A nanobody against a RimJ/RimL family N-acetyltransferase

The target is a RimJ/RimL family protein N-acetyltransferase from Pseudonocardiaceae.

Target sequence: MRLREWTVEDAAWYAGATRDPEVQRYTTDPPTLTAEQVADAIRALPANPAAASFCVEDAGERCGNVAVEVEDGVGHVSYLIAANARGRGLATRALTELVAWIFDNHLAGELRLWTHRDNTASRKVAERAGFVRDPDRDEDRVVKGAVWPTVAYRLVR

Starting nanobody, numbered sequentially along its chain: QVQLVESGGGVVQPGRSLRLSCAASGFTYIFYYMGWYRQAPGKQRELVARIELDSDSTNYADSVKGRFTISRDNSKNTMYLQMNSLKPEDTAVYYCAAPPPFNLFGNFDHWGQGTQVTVSS

Predicted complex (target, then binder):
């Protein structure tokens, strides 16, 4: 498994991966996401010094995404594992590598994430990567027209 | 760094109108959704109106349907909320927001600082 930069040739794969019902149930990715919209986002990443995003690749296969956006010294992280790559521990390994990369490059001193309360897999990934509950930041969020009960986690260097 | 700045709030009498503006700036290139939210004292923040920036499809809270209209001007990177027939119940701080565009960019909601709307005699 390795983290690599996205290329525009990956855009169709990413858009297709978001069609999965589990991705739609628990991530912010819209059900209407197109390959061209993803390609535009990939092209824009190098010009945004506050953000980084990596393809999770294993054995030559695209498996998922890990990403961060830094605001005011805080890194807001996200991760997604495609349906074909679940149950292999890849999310924990990828998130752990992203955390190390963020801290090694001094991009943030604190990392945060949130996930749907019922997304037990995502919660276990956060905990295994060293994140701890941050209940004061729990909130209901409006995502894609629905109210999501979300739970927050943090990791301090 | 993304910045969202609201303007156009104020004090008005019931039945009057206001137009709120939200100017977006920074390294923003794709928001699929932008919206107006409001928070009255002692209440939870609630969605008022949302616009999908790809299709211009709109959605409104039931309490504002027929009175409020969300729109945007891409040439100015600005979103608007036209608020007609204002009621005392509309009194709140109004925020514009752009939730994370999708998982590719991390997990941070972008919010403005808010603009006060007060409807009273």

Every structure and binding outcome here comes from prediction, and none from measurement.

The first candidate makes the change S55→D in the binder's CDR2, where the serine has no consistent contact with the target. It ranks about level with the starting design, which is retained. The aspartate finds no partner either, probably leaving its charge too far away to matter.

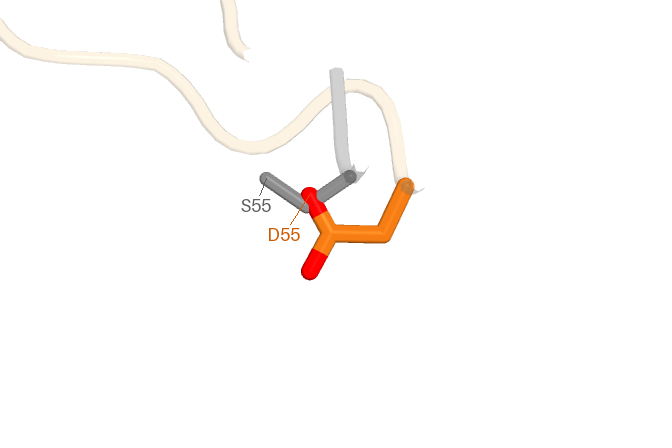
S55→D, with the old side chain gray and the new one orange; target residues, blue in close-ups, are too distant to appear. Dashes in these pictures mark polar contacts in a single prediction; some don't hold up in repeat predictions, and the text doesn't count them.

The next candidate carries L104→S in CDR3. The leucine rests against target W6, Y14 and A41, while its backbone hydrogen-bonds to target Y14 and S53. This candidate is predicted to bind much more weakly, and the leucine stays. No reliable pose emerges, but a small polar serine seems a poor substitute for a hydrophobic side chain nestled against aromatic rings.

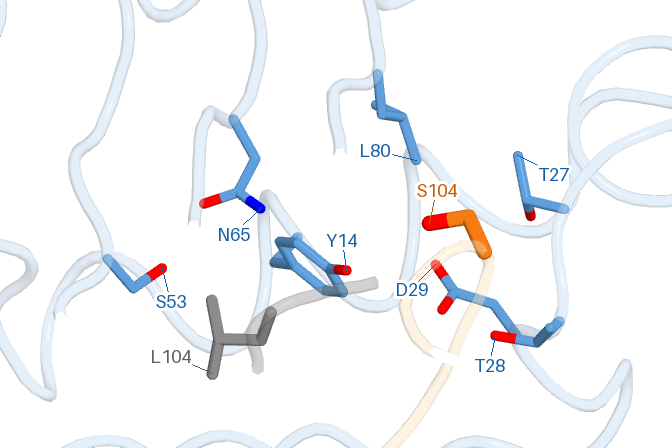
L104→S, overlaid on the earlier design's pose, near target Y14, D29, S53 and N65.

Another candidate combines L104→S with F105→E. Beside the leucine's site at target W6 and Y14, the binder's F105 lies against target A41 and L45. The pair is a large predicted loss and is dropped. The binder again cannot be placed with confidence. Since the serine alone is already very damaging, the glutamate's effect cannot be separated.

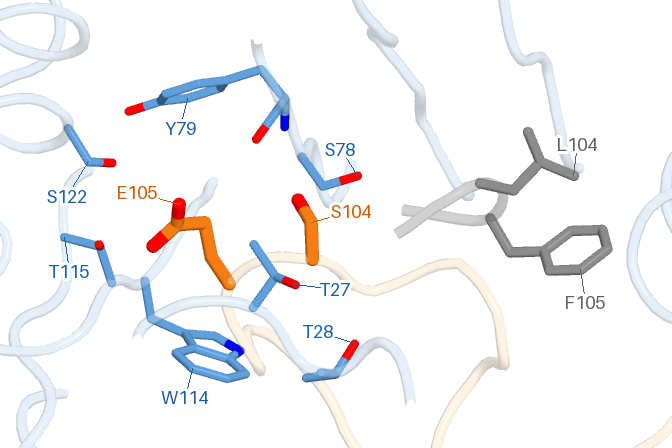
L104→S and F105→E, overlaid on the earlier design's pose, near target T27, T28, S78 and W114.

Further along CDR3, F108→L replaces a ring that lies against target E71 and H76. The candidate ranks higher and becomes the best design so far. Leucine keeps both neighbors and also reaches target E69, while the binder's framework residue L47 meets target V142. A smaller, branched side chain may fit this polar stretch of strand more easily than a broad ring.

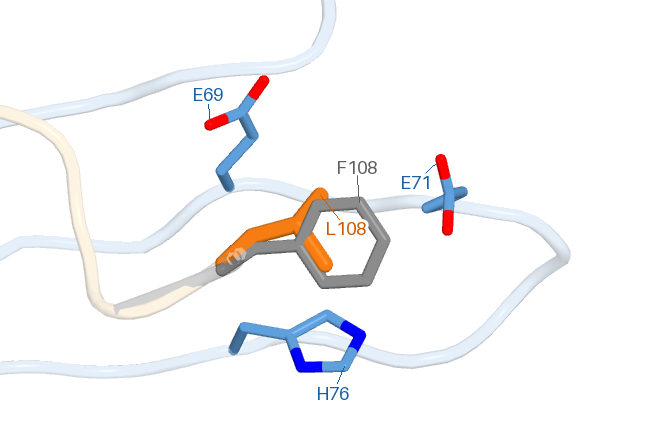
F108→L beside target E69, E71 and H76.

On this new background, F105→G removes the binder side chain that covers target A41 and L45. The change is predicted to be very harmful and is not kept. There is no dependable pose to inspect. Lost packing could contribute, as could the extra flexibility of a glycine next to the binder's G106, at least with the rest of the loop as it stands.

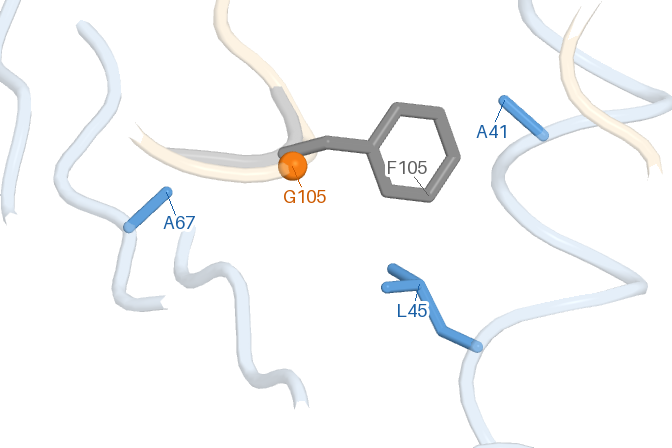
F105→G with target A41, L45 and A67.

L104→S is then tried in the design carrying L108, where the binder's L104 touches target W6, Y14, A41 and S53. The candidate ranks far lower and is set aside. Its placement is again uncertain, and the gain at position 108 apparently cannot make up for losing this hydrophobic anchor.

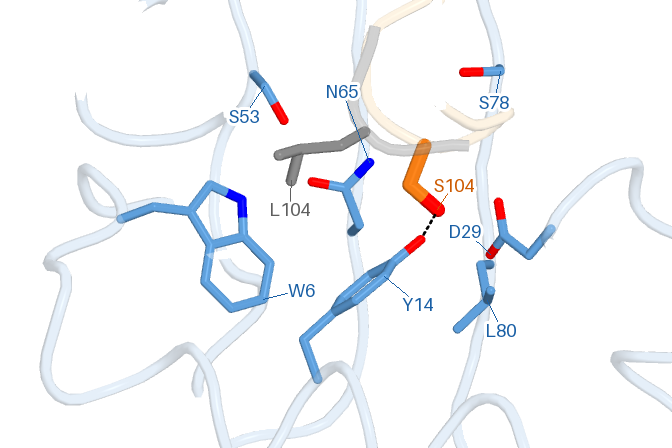
L104→S among target residues including W6, Y14 and S53.

S55→D also returns on the L108 background, with the binder's serine still lacking a stable target partner. The change is predicted to be harmless but brings no gain, so it is not carried forward. The aspartate stays out of contact, and a new contact between binder F27 and target A44 makes no evident difference.

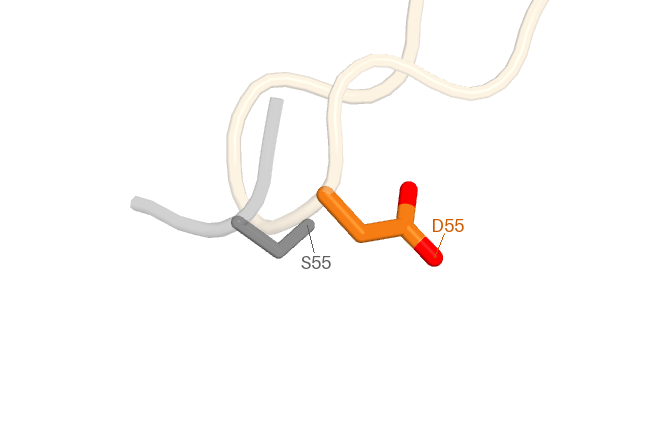
S55→D, with no target residue near enough to be drawn.

The change G106→A adds a methyl group to a CDR3 residue whose backbone hydrogen-bonds to target S78. The ranking is essentially unchanged, and glycine is retained. Alanine lies against target A67, V68 and E69, and the backbone of binder F105 now bonds to S78. Binder N103 gains contact with target T27 but gives up hydrogen bonds to target N65 and S78. The loop seems to exchange one set of interactions for another of similar worth.

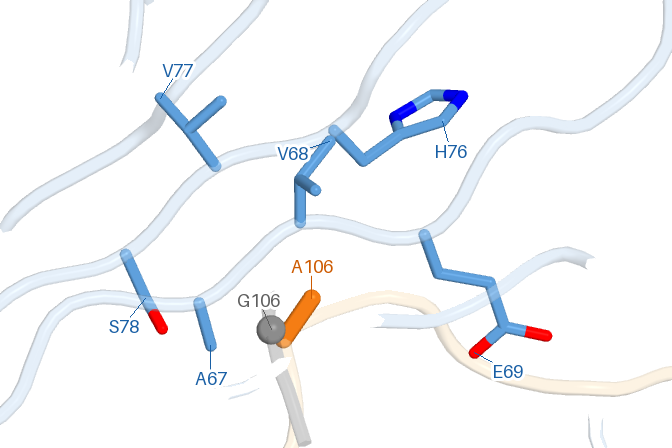
G106→A near target A67, V68, E69 and S78.

The following candidate pairs P99→Q with F105→G, both in CDR3. The proline has no lasting target contact, whereas the phenylalanine rests on target A41 and L45. The pair is predicted to bind more tightly, and both changes join L108 in the best design so far. Q99 makes no steady contact, and G105 only grazes target A67, but the binder settles differently. Its CDR1 residue F31 meets target L45 and N48, and its Y32 leaves target L33 and Q37 to hydrogen-bond with N48.

Because F105→G alone is a large predicted loss on the same background, its effect depends on position 99. Removing the proline's backbone constraint may allow an arrangement in which binder F31 takes over the packing against target L45. What P99→Q would do alone is unknown.

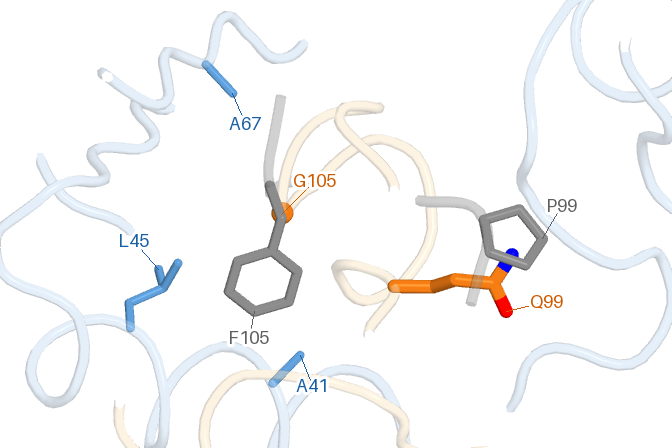
P99→Q and F105→G, with target A41, L45 and A67.

In the rearranged complex, L104→S replaces a binder leucine surrounded by target W6, Y14, A41 and I42. The result is a large predicted loss, and leucine is kept. The pose moves, leaving the serine only brushing target T27, S78 and L80. Binder F102 reaches target I42, but binder F31 and Y32 lose their hold around target L45 and N48. The leucine appears to help position the whole binder.

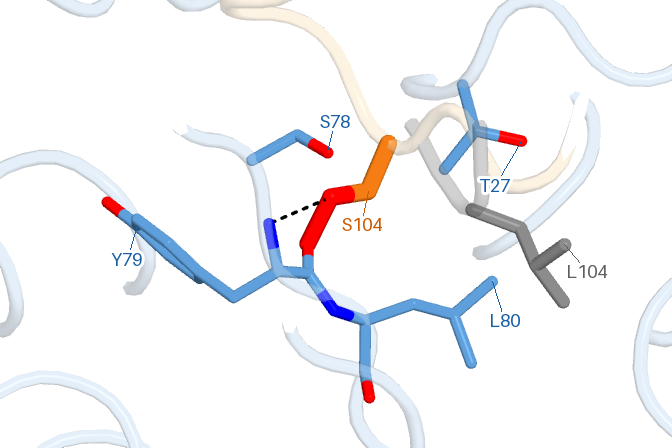
L104→S, with the old binder overlaid on the new pose, near target T27, S78, Y79 and L80.

In CDR2, E52→D shortens a side chain that only lightly touches target Q37, while preserving its charge. The candidate ranks far lower and is discarded. Aspartate has no stable target contact, and binder F31, Q44 and P101 lose their packing against target N48, V147 and A41, respectively. The glutamate's own slight contact does not explain so large an effect; it may support the binder's loops indirectly.

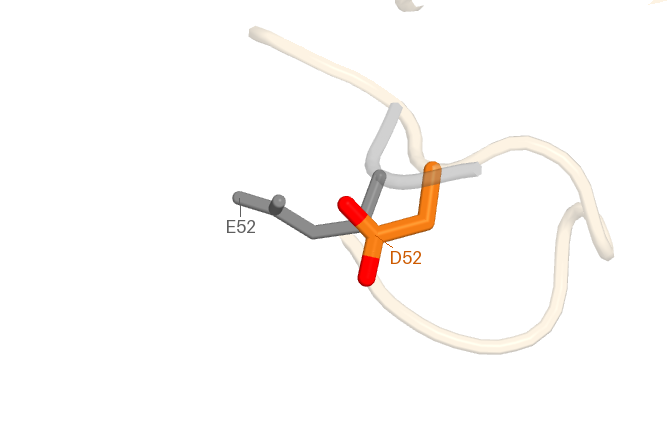
E52→D, with the old binder overlaid on the new pose and no target residue close enough to show.

The change N107→G removes a CDR3 side chain that lies against target W114, at a residue whose backbone also hydrogen-bonds to that tryptophan. Binding is predicted to be much weaker, so asparagine remains. No trustworthy pose results. Glycine could in principle keep a backbone bond, but it offers no side chain for packing and may leave this segment too mobile.

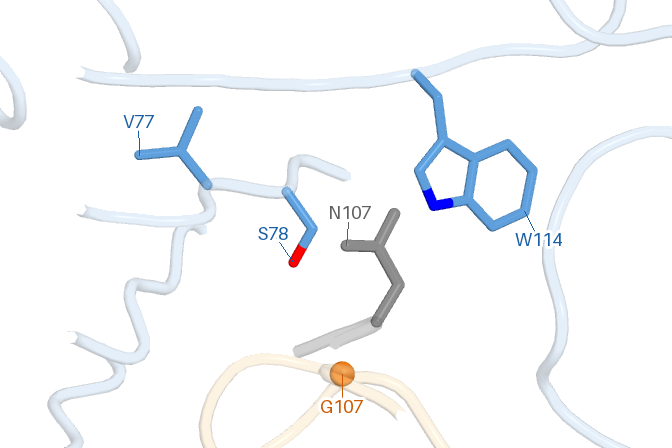
N107→G beside target V77, S78 and W114.

Next, F102→K puts lysine in place of a CDR3 ring that contacts target Y14, D29, L33, V38 and A41. It is predicted to be very harmful and is not adopted. In a shifted pose, the lysine lies against target T28, S78 and W114 and forms hydrogen bonds there, while binder F31 and Y32 lose their contacts around target L45 and N48. The largely nonpolar original site probably accommodates a charge poorly, despite the nearby target D29.

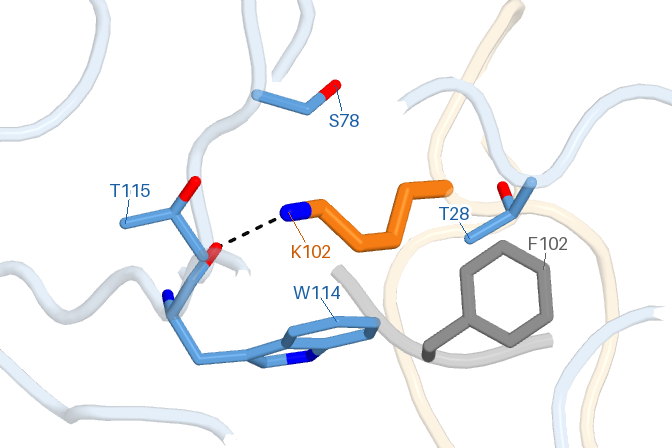
F102→K, with the old binder overlaid on the new pose, near target T28, S78, W114 and T115.

Another candidate joins T28→W in CDR1 with L104→H in CDR3. The binder's T28 hydrogen-bonds to the backbone of target A47, and its L104 sits among target W6, Y14, A41 and I42. The candidate ranks far lower, and neither change is kept. It has no well-defined pose. A polar histidine being unsuited to the leucine's site would agree with the serine results, but the bulky tryptophan may also contribute.

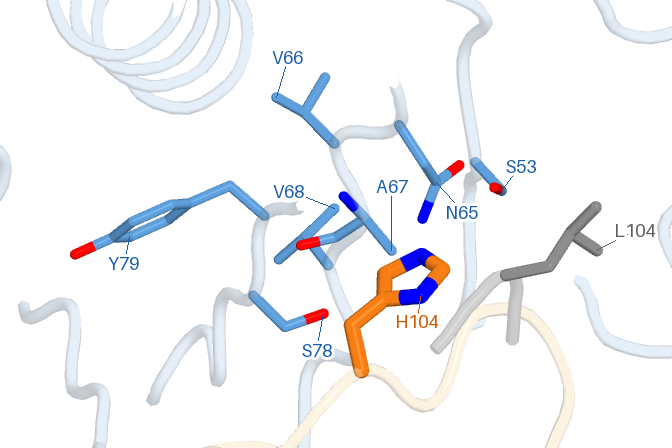
L104→H, overlaid on the earlier design's pose, near target S53, N65, A67 and S78.

Also in CDR1, I30→T replaces an isoleucine resting against target A47. The change is predicted to be helpful and enters the best design so far. Threonine makes only glancing contact with target A44 and A47, so the contacts do not account for the gain. A smaller, more polar residue may simply suit a partly exposed position.

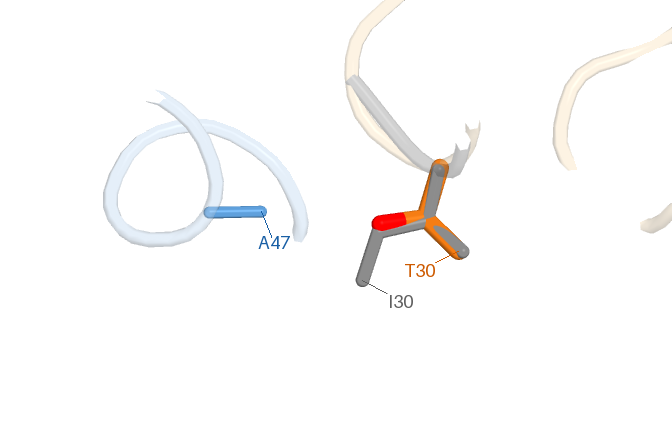
I30→T next to target A47.

With T30 in place, F102→M exchanges the binder's ring, which contacts target Y14, D29, P30, L33, V38 and A41, for a flexible nonpolar chain. This candidate is predicted to bind far more weakly, and phenylalanine stays. Methionine still reaches Y14, L33, V38 and A41 but misses D29 and P30, and binder F31 moves from target L45 and N48 to A41. Together with the lysine result, this suggests that the site favors the ring's breadth and rigidity as well as its hydrophobicity.

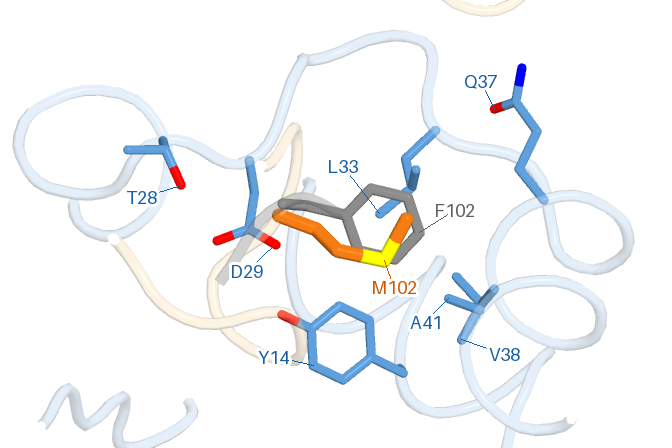
F102→M among target residues including Y14, D29, L33, V38 and A41.

A further candidate combines D54→G in CDR2 with N107→G in CDR3. The aspartate lies near the like-charged target D40, and the asparagine packs and hydrogen-bonds with target W114. The pair is a large predicted loss and is rejected. G54 has no steady partner, and G107 merely skims target H76, S78 and W114. Binder N103, L104 and H110 lose hydrogen bonds to target T28, N65 and E71, respectively. The earlier result for N107→G makes it the likelier cause, and any benefit from easing the charge repulsion remains unresolved.

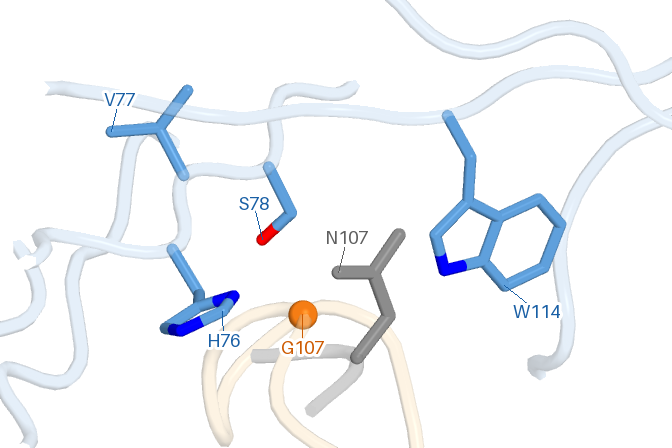
N107→G with target H76, V77, S78 and W114.

The best design overall carries I30→T, P99→Q, F105→G and F108→L. It ranks far higher than the starting nanobody, and its interface is predicted with confidence.

Final sequence: QVQLVESGGGVVQPGRSLRLSCAASGFTYTFYYMGWYRQAPGKQRELVARIELDSDSTNYADSVKGRFTISRDNSKNTMYLQMNSLKPEDTAVYYCAAQPPFNLGGNLDHWGQGTQVTVSS

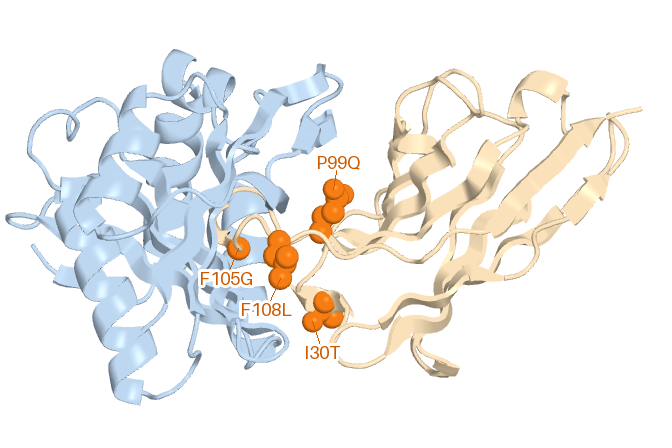
The whole final complex, with the target pale blue, the binder pale orange and the side chains that differ from the start shown as orange spheres.

Against this target, the predictions favor a binder anchored through CDR3. Position 102 does best with phenylalanine spread across target Y14, P30, L33, V38 and A41, and position 104 with a hydrophobic leucine against target W6, Y14, A41 and I42. Backbone hydrogen bonds from binder N103 and L104 accompany this packing, and asparagine is favored at 107, against target W114. Leucine is preferred to phenylalanine at 108, beside target E69 and H76, while binder H110 hydrogen-bonds to target E69 and E71.

Around this core, the predictions favor threonine at binder position 30 and the combination of Q99 with G105, which brings binder F31 and Y32 toward target L45 and N48. Aspartate at 55 and alanine at 106 are tolerated where tried, without predicted benefit. The predictions argue against a small polar residue at 104, lysine or methionine at 102, glycine at 107, and glycine at 105 while proline remains at 99. They also disfavor shortening the binder's E52, even though it scarcely reaches the target.